The site on PTS galactitol transporter subunit IIB poses a mixed chemical problem. A glycine-rich loop offers little but backbone, a helix presents both charges alongside small neutral side chains, and a further stretch is largely nonpolar. The binder, an antibody Fv, has to meet all of these with one surface.

Target: MKTIVVACGGGVATSQTCAVKLADLLEKNGISPSEFRIEAININSMPQYEKVADIYVSICGEGEKEFDLPTFNGVPFITGMGAEEELQKILEEFRK

Starting Fv: VH: QVQLQESGPGLVKPSETLSLTCTVSGFSVTDYPWHWVRQAPGKGLEWLGVIIHTGKAYYNTPFTSRLTISVDTSKNQFSLKLSSVTAADTAVYYCAREDQLSLDHWGQGTLVTVSS VL: EIVLTQSPDFQSVTPKEKVTITCRASQSVDRFLHWYQQKPDQSPKLLIKHASTLESGIPSRFSGSGSGTDFTLTINSLEAEDAATYYCQQSDKGPFTFGQGTKLEIK

Predicted complex (target, then binder):
């Protein structure tokens, strides 16, 4: 099981929007719900997840250099533009 | 209770810039994605664009050259500017909050008429 | 861009009847299809999110179903206050789009 953290410096609702879309896309692409967990958080909570997270999805560009994690762009999953290209990058990382 | 209220001039001359502000209360503008939607008289709903609090915005294709959506976190507001307007831009303009990809709260709407 | 086509454009119905409104997407929008009600001179109101989830505060006579390209809004035992225009809207792929609307009138 891999833990994906979705974070933004704003409220949790923006991260939740991204998480809902990303979870659906992962399942649609053959990833079982038992293979992943998505935590939608405010970036201020990220230190609590740093040790357990496998993948970081950044919406606001915050903390990308501070966390030693594979990092991807969350904005396409909110707007629906460019989501397939970013999803493929996440799938490649997920399968490592 | 979250409330959204559109404000701005109700009459705009052709070729000028339509400018509207949405004032958000009950929640911080930093917490959600925010949308503009319009409705020409007697017509359906047309999505204009979305913004998040970082200033990143995405626009419907016909509007990419004329539309700017911006956010002012200190005033808890987000705004719309539509340049080079014509009579076709006459519509009721709504601001709306997105929660998990649906628009769960809408402003009352403001009619903007484009006329000489 | 994803085109959403609603049927019917207009329907005149008797109170207490069941009403079905359909929305067909030109491409799959998965479950990210939502239904809104707009009464005359009012802003739209969210009824159903994610194809079938009833929004808090919405009467249980409203229900939604479908996924992919074919979606249905159902109103059981129609009431007079349900006279309105109904819109479907997708948020799966940008730009977000609305159906053309279905106007319901009560006889």
């Amino acid at each position: 099981m891999k833990t994906i953290v979705v974070a933004c410096g704003g409220g949790v609702a923006t991260s939740q929007t991204c998480a809902v879309k990303l979870a659906d896309l992962l399942e649609k692409n053959g990833i079982s719900p038992s293979e992943f967990r998505i935590e939608a958080i405010n970036i201020n909570s990220m230190p609590q997840y740093e040790k357990v997270a496998d993948i970081y999805v950044s919406i606001c560009g915050e903390g990308e250099k501070e966390f030693d994690l594979p990092t991807f762009n969350g904005v396409p999953f909110i707007t629906g533009m460019g989501a397939e290209e970013e999803l493929q990058k996440i799938l490649e990382e997920f399968r490592k | 209770q979250v409330q959204l209220q559109e404000s701005g001039p109700g009459l705009v001359k052709p070729s000028e810039t339509l400018s509207l502000t949405c004032t958000v209360s009950g929640f911080s503008v930093t917490d959600y994605p925010w949308h503009w939607v319009r409705q020409a008289p007697g017509k359906g709903l047309e999505w204009l664009g979305v913004i998040i609090h970082t200033g990143k915005a995405y626009y419907n294709t016909p509007f990419t050259s004329r539309l700017t959506i911006s956010v002012d976190t200190s005033k808890n507001q987000f705004s719309l500017k539509l340049s080079s307007v014509t009579a076709a831009d006459t519509a009721v303009y709504y601001c709306a909050r997105e929660d998990q990809l649906s628009l769960d709260h809408w402003g009352q709407g403001t009619l903007v008429t484009v006329s000489s | 861009e994803i085109v959403l086509t609603q049927s019917p454009d207009f329907q005149s119905v008797t109170p207490k009847e069941k009403v079905t409104i359909t929305c067909r997407a030109s491409q799959s929008v998965d479950r990210f299809l939502h239904w809104y009600q707009q009464k005359p001179d009012q802003s739209p109101k969210l009824l159903i999110k994610h194809a079938s989830t009833l929004e808090s505060g919405i009467p249980s006579r409203f229900s939604g179903s479908g996924s992919g390209t074919d979606f249905t809004l159902t109103i059981n035992s129609l009431e007079a206050e349900d006279a309105a225009t109904y819109y479907c809207q997708q948020s799966d792929k940008g730009p977000f789009t609305f159906g053309q609307g279905t106007k319901l009138e009560i006889k």

Every structure and outcome here is computed, so the verdicts reflect predicted interfaces rather than measured affinities. Numbering runs sequentially along each chain, not by an antibody scheme. Binder residues carry VH or VL, and residues without a prefix belong to the target. Each step modifies the current lead, initially the starting Fv.

## Step 1: VH Y58R + VH L101D

For the VH Y58R + VH L101D variant, predicted affinity declines steeply. In the lead, VH Y58 of CDR-H2 lies against V75, T79 and M81, while VH L101 of CDR-H3 rests on T17 and K21. The variant has no reliable pose to inspect. Burying charges at these packing positions is probably costly, even with K21 nearby, and neither is kept.

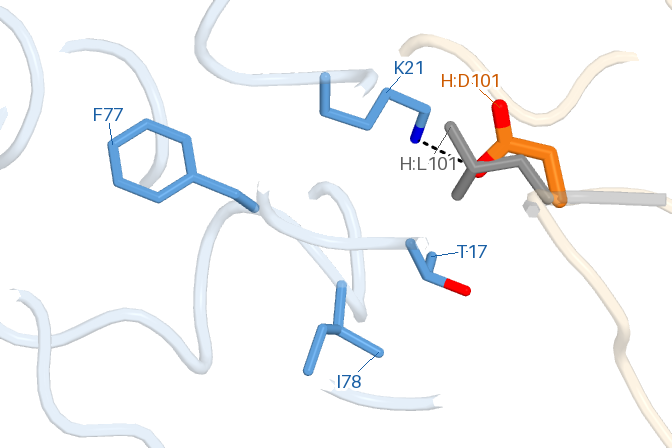
VH L101D beside T17, K21, F77 and I78, with the old side chain gray, the new one orange and target residues blue. The close-ups each come from a single predicted structure, whose polar contacts are dashed; the text counts only contacts that most of the models share.

## Step 2: VH L101F + VL G94M

Owing to VH L101F + VL G94M, the modelled complex strengthens greatly. The phenylalanine keeps T17 and K21 and also reaches I78. In CDR-L3, VL M94 trades glycine's backbone hydrogen bond with G80 for one with T79, and lays its side chain against T79 and M81. Elsewhere, CDR-H1 lets go of G11 and VH H53 picks up T14 and I59.

Both replacements plausibly bury more nonpolar surface, though their shares cannot be separated. This becomes the current lead.

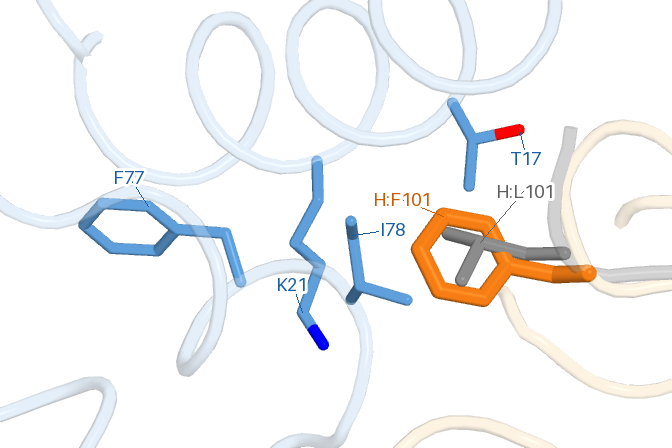
VH L101F with T17, K21, F77 and I78.

## Step 3: VH Y58F + VH Q100F

Once VH Y58F + VH Q100F is made, the binder is expected to grip far more loosely than the current lead. The first replacement strips the hydroxyl from a ring lying on T79 and M81. The second puts a bulky ring where glutamine touches V20 and its backbone bonds to T17. With no trustworthy pose, the cause stays open, and both are dropped.

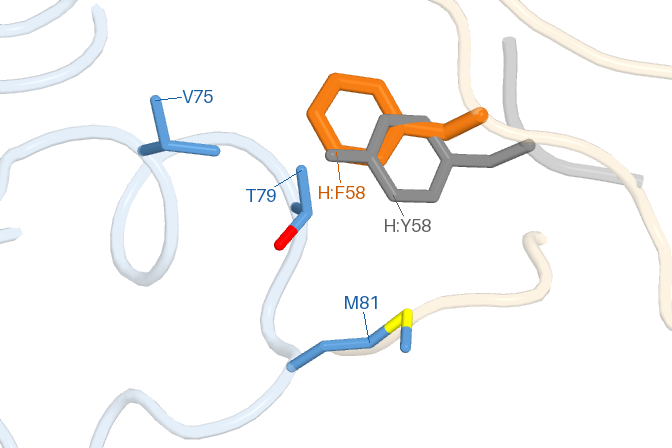
VH Y58F with V75, T79 and M81.

## Step 4: VH Q100D + VL F32W

For VH Q100D + VL F32W, computed affinity holds about steady. The shorter aspartate gives up V20 and the hydrogen bond to T17, while VH F101 gains V20 and loses I78. In CDR-L1, tryptophan covers K21 and D24 as phenylalanine does. A larger ring seems tolerable there, although opposing effects could be cancelling. The lead is unchanged.

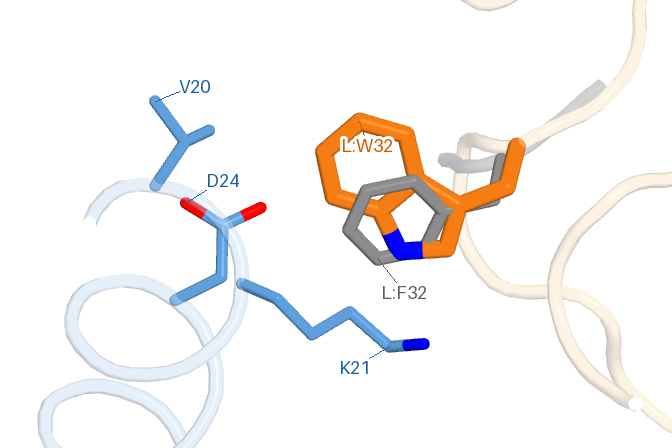
VL F32W with V20, K21 and D24.

## Step 5: VH H53Y + VH E98T

With VH H53Y + VH E98T, the predicted complex weakens. In CDR-H2, VH H53 contacts C8, T14 and I59 and bonds to the I59 backbone. Tyrosine stretches along the glycine-rich loop, adding hydrogen bonds to E64 and the backbones of G9 and G61. VH E98 only grazes T17, and threonine makes no lasting contact.

The added bonds do not explain the loss, which may reflect their desolvation cost or a role for the glutamate in supporting CDR-H3. The lead stands.

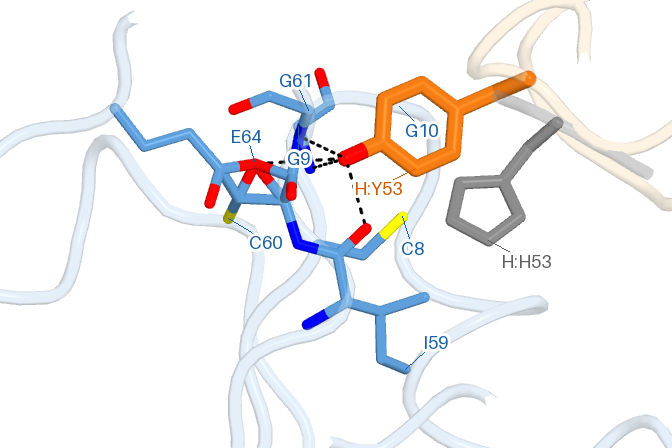
VH H53Y with C8, G9, G10, I59, G61 and E64.

## Step 6: VH Y58W + VL F32Y

Once VH Y58W + VL F32Y is in place, the binder is predicted to grip more tightly. Tryptophan lies on V75 and T79, where tyrosine touches T79 and M81. VL Y32 stays against K21 and now hydrogen-bonds to D24. That is sensible chemistry for this helix, since a ring can cover lysine's methylenes while its hydroxyl meets a carboxylate. VH T30 and VH H53 also regain bonds to the glycine-rich loop, so the gain may have several sources. Both replacements are carried forward.

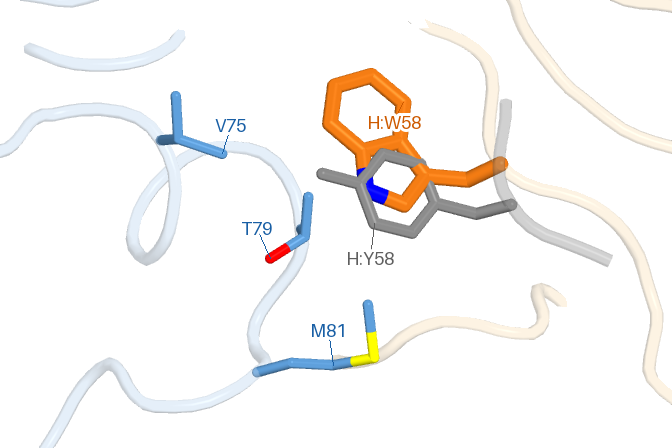
VH Y58W with V75, T79 and M81.

## Step 7: VH F101L + VL D30Q

For the VH F101L + VL D30Q variant, modelled affinity falls sharply. Leucine retains T17 and K21 but loses I78. In CDR-L1, the salt bridge from VL D30 to K28 gives way to a glutamine that merely brushes L25 and K28. Reduced packing and a lost charge pair probably both contribute. Neither replacement is kept.

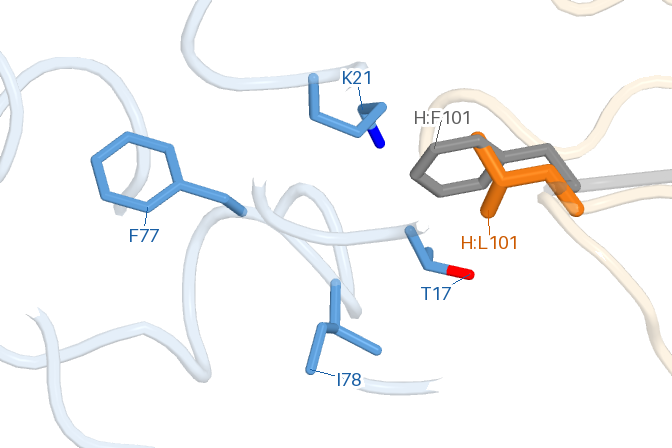
VH F101L with T17, K21, F77 and I78.

## Step 8: VH Y32L + VL Y32I

Owing to VH Y32L + VL Y32I, the computed complex weakens greatly. In the lead, VH Y32 of CDR-H1 sits on A13, and VL Y32 engages K21 and D24. The variant cannot be placed with confidence. Isoleucine offers neither a flat face nor a hydroxyl, a plausible liability, though the VH change may contribute. The lead stays.

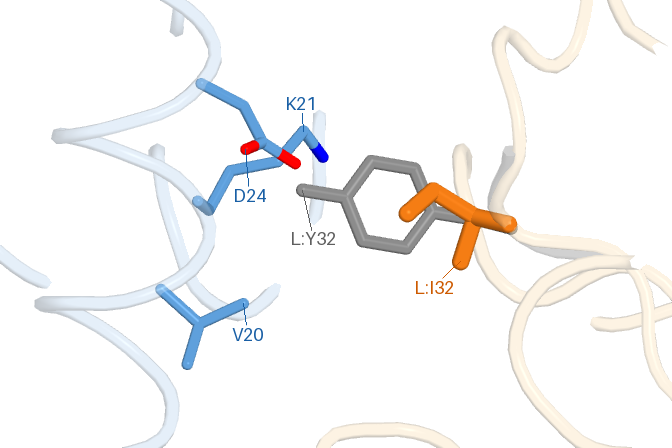
VL Y32I with V20, K21 and D24, the variant superimposed on the earlier design's pose.

## Step 9: VH F101S + VL M94Y

Once VH F101S + VL M94Y is made, the expected grip is looser. Serine abandons K21 and I78 and scarcely reaches T17. VL Y94 preserves the backbone bond and packing with T79 but loses M81, and the salt bridge from VL D92 to K21 disappears. The space left by the phenyl ring is a likely cause. The pair is set aside.

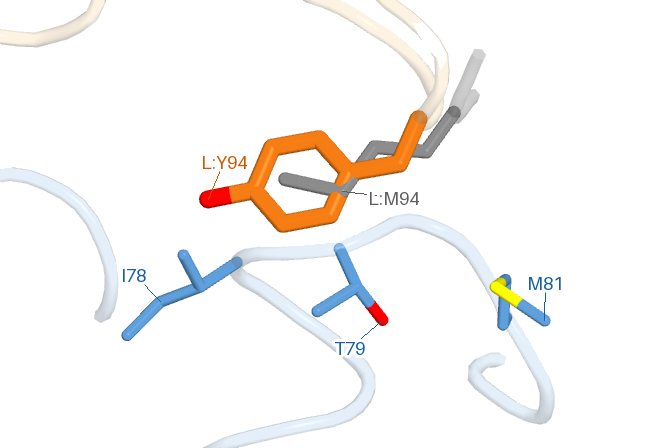
VL M94Y with I78, T79 and M81.

## Step 10: VH T30I + VH D31P

For VH T30I + VH D31P, predicted affinity declines. Both original CDR-H1 residues meet G11, the threonine through a backbone hydrogen bond. Afterwards, isoleucine leans on G10 and the proline backbone bonds to T14. Proline may constrain the loop unfavorably, but the exchanged contacts give no clear explanation. The lead is retained.

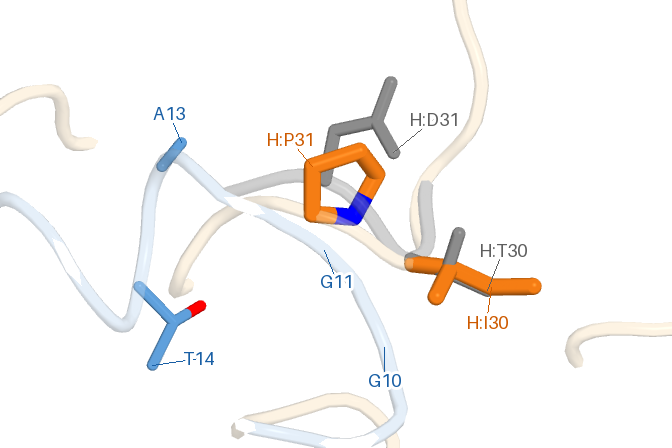
VH T30I + VH D31P with G10, G11, A13 and T14.

## Step 11: VH I52L + VL Y32A

With VH I52L + VL Y32A, the modelled complex becomes far weaker. VH I52, in CDR-H2, has only a glancing contact with C60, whereas alanine removes the side chain that serves K21 and D24. No dependable pose emerges. Suspicion falls on the missing ring, although leucine could also disturb its own loop. Both are dropped.

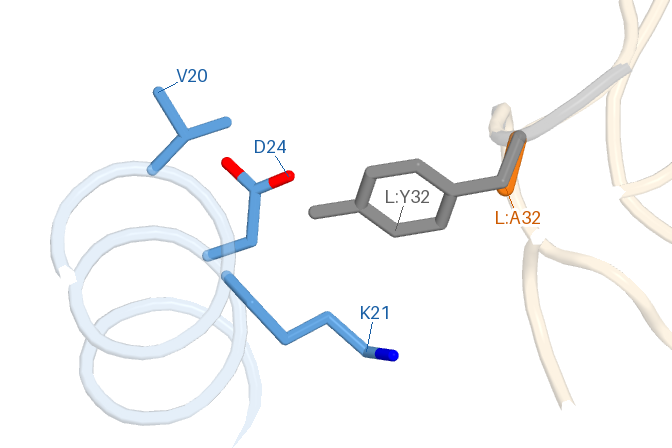
VL Y32A with V20, K21 and D24, the variant overlaid on the earlier design's pose.

## Step 12: VH E98Q + VL R31G

After VH E98Q + VL R31G, the binder is predicted to hold the target much more loosely. Glutamine remains marginal, skimming T17 and I78. Glycine erases the salt bridge from VL R31 to D24 and may make CDR-L1 more flexible, while VH F101 exchanges I78 for V20. The lost bridge is the obvious suspect, but step 5 also removes VH E98 and also loses ground. The lead stands.

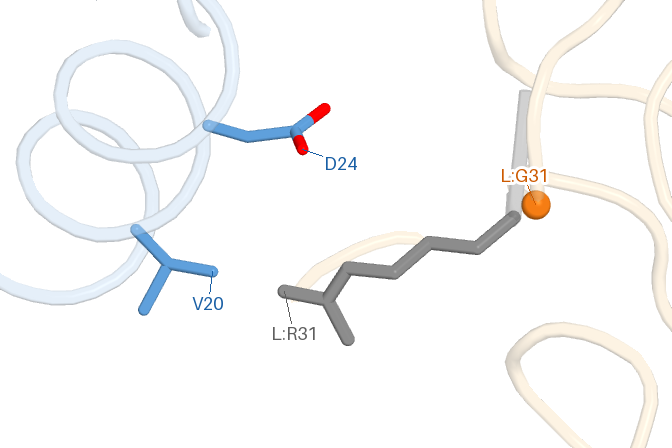
VL R31G with V20 and D24.

## Step 13: VH F101L + VL M94G

For VH F101L + VL M94G, computed affinity drops steeply. This reverses step 2: glycine loses the packing on T79 and M81, and its backbone bond returns to G80. The bridge from VL D30 to K28 also goes. Leucine does reach I78 here, so simply touching that residue is not enough, and the bulk these side chains bury may matter more. The lead is unchanged.

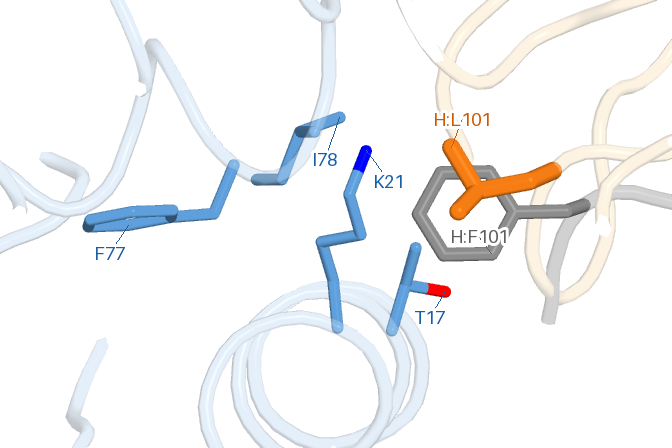
VH F101L beside T17, K21, F77 and I78.

## Step 14: VH F101L + VL Y32F

Owing to VH F101L + VL Y32F, the predicted complex weakens. Leucine loses I78, and VL F32 lies on V20 and K21 without the bond to D24. The decline is milder than in step 7, which shares the leucine, suggesting that the VL D30 carboxylate is worth more than this hydroxyl. Neither replacement is adopted.

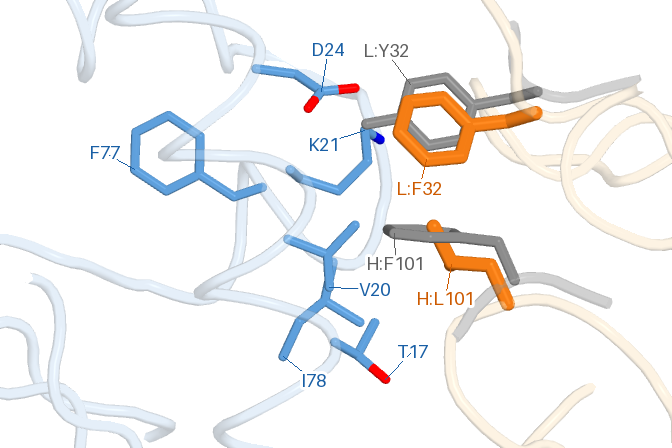
VH F101L + VL Y32F with T17, V20, K21, D24 and I78.

## Step 15: VH T30S + VL Y32M

Once VH T30S + VL Y32M is made, the modelled grip is far looser. VH T30 bonds to G11 through its backbone, which serine could in principle still do. Methionine puts a flexible chain in place of the phenol that meets K21 and D24. No credible pose is available, but the result echoes steps 8 and 11 and hints that hydrophobicity cannot substitute for the ring. The lead stays.

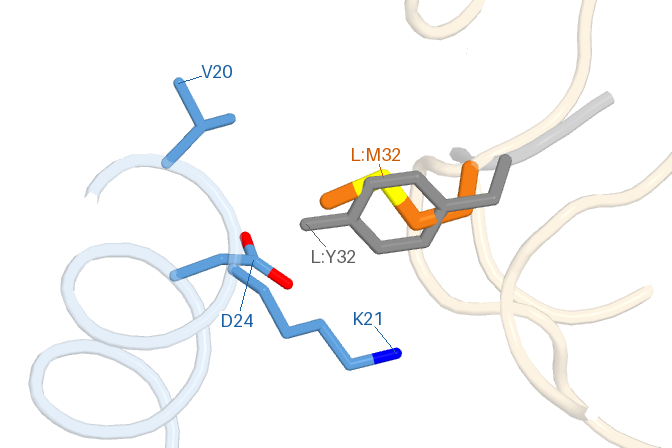
VL Y32M with V20, K21 and D24.

## Step 16: VH H53Y + VH F101W

For the VH H53Y + VH F101W variant, expected affinity declines greatly. Tyrosine swaps histidine's bond to the G10 backbone for bonds to the G9 backbone and E62, and also touches C8. Tryptophan keeps phenylalanine's partners, adding F77 and a bond to the T17 backbone. These richer contacts do not account for the outcome; the larger rings may crowd the interface. Both are discarded.

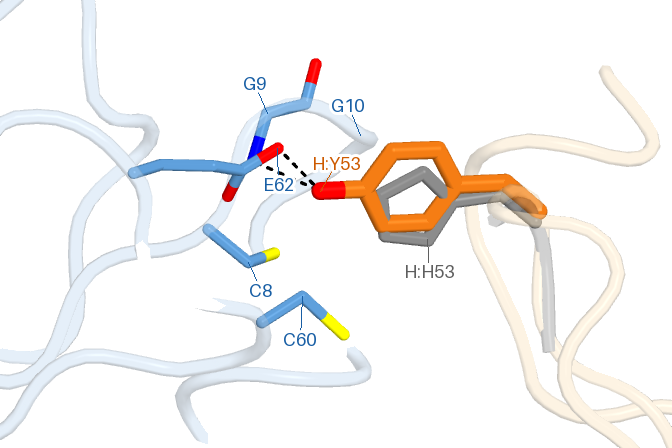
VH H53Y with C8, G9, G10, C60 and E62.

## Step 17: VH Y32G + VH P33L

Owing to VH Y32G + VH P33L, the computed complex strengthens. Glycine nearly gives up A13, but leucine settles against T14, which proline hardly reaches. VH I52 also meets T14, VH T30 touches G10, and VH H53 moves its hydrogen bond from G10 to G9. VL M94 loses M81.

Removing a bulky ring and a rigid proline together may let CDR-H1 fit more closely around T14. This variant becomes the current lead.

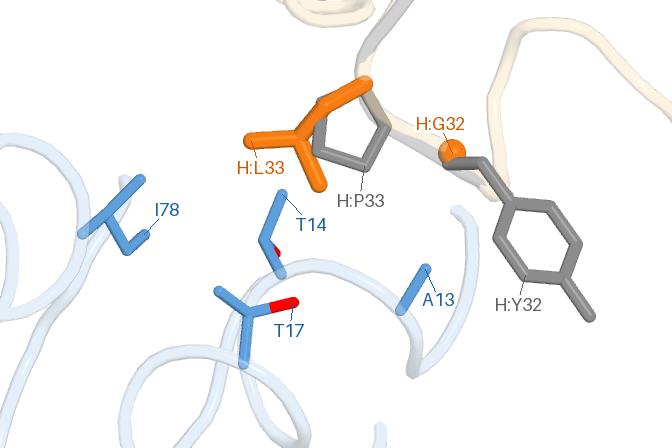
VH Y32G + VH P33L with A13, T14, T17 and I78.

## Step 18: VH T54V + VL M94Y

With VH T54V + VL M94Y, the binder is predicted to grip about as tightly as the current lead. In CDR-H2, valine rests on C60 just as the similarly shaped threonine does. VL Y94 reproduces methionine's packing and backbone bond with T79. The preserved contacts fit the level result, and the lead is kept.

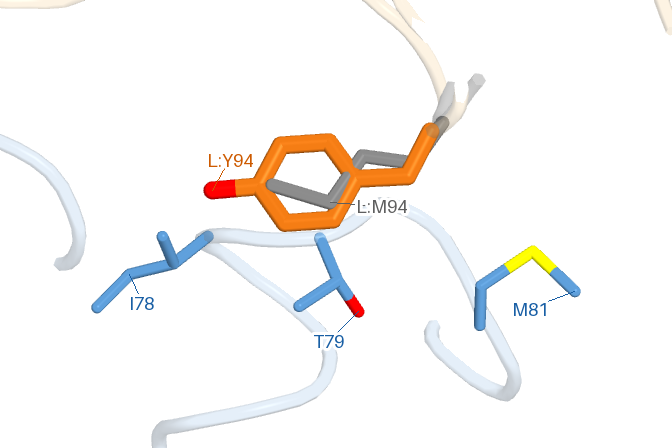
VL M94Y beside I78, T79 and M81.

## What this target wants

The best design is the lead from step 17, with a confidently modelled interface and far better predicted binding than the start. It carries VH Y32G + VH P33L + VH Y58W + VH L101F + VL F32Y + VL G94M.

Final Fv: VH: QVQLQESGPGLVKPSETLSLTCTVSGFSVTDGLWHWVRQAPGKGLEWLGVIIHTGKAWYNTPFTSRLTISVDTSKNQFSLKLSSVTAADTAVYYCAREDQFSLDHWGQGTLVTVSS VL: EIVLTQSPDFQSVTPKEKVTITCRASQSVDRYLHWYQQKPDQSPKLLIKHASTLESGIPSRFSGSGSGTDFTLTINSLEAEDAATYYCQQSDKMPFTFGQGTKLEIK

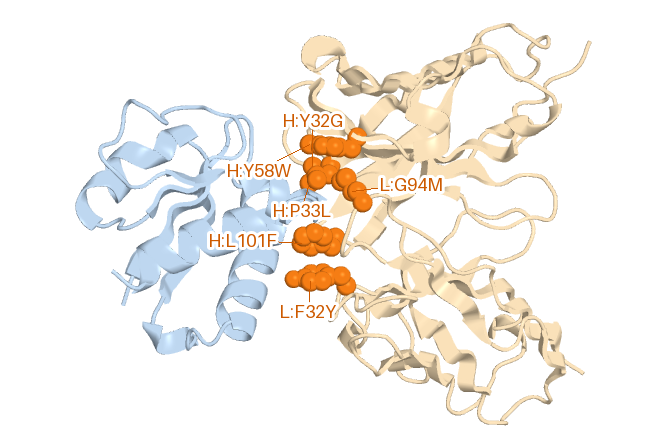
The whole final complex, with the target pale blue, the binder pale orange and side chains that differ from the start as orange spheres.

Because the replacements come in pairs, preferences at single positions remain inferences. Along the helix, the predictions favor phenylalanine at VH 101, against T17, V20, K21 and nearby I78, and an aromatic ring at VL 32, preferably tyrosine, for K21 and D24. Around these they favor complementary charges: VL D30 for K28, VL R31 for D24 and VL D92 for K21.

Near V75 and T79, they favor tryptophan at VH 58 and a substantial side chain at VL 94, where methionine or tyrosine appears to serve. At the glycine-rich loop and T14, they favor VH H53 and the pairing of VH G32 with VH L33.

The predictions argue against nonaromatic residues at VL 32, charges at VH 58 or VH 101, and removal of the CDR-L1 salt bridges. They also give no general reward for size, since the variants with VH Y53 or VH W101 add contacts yet fare worse.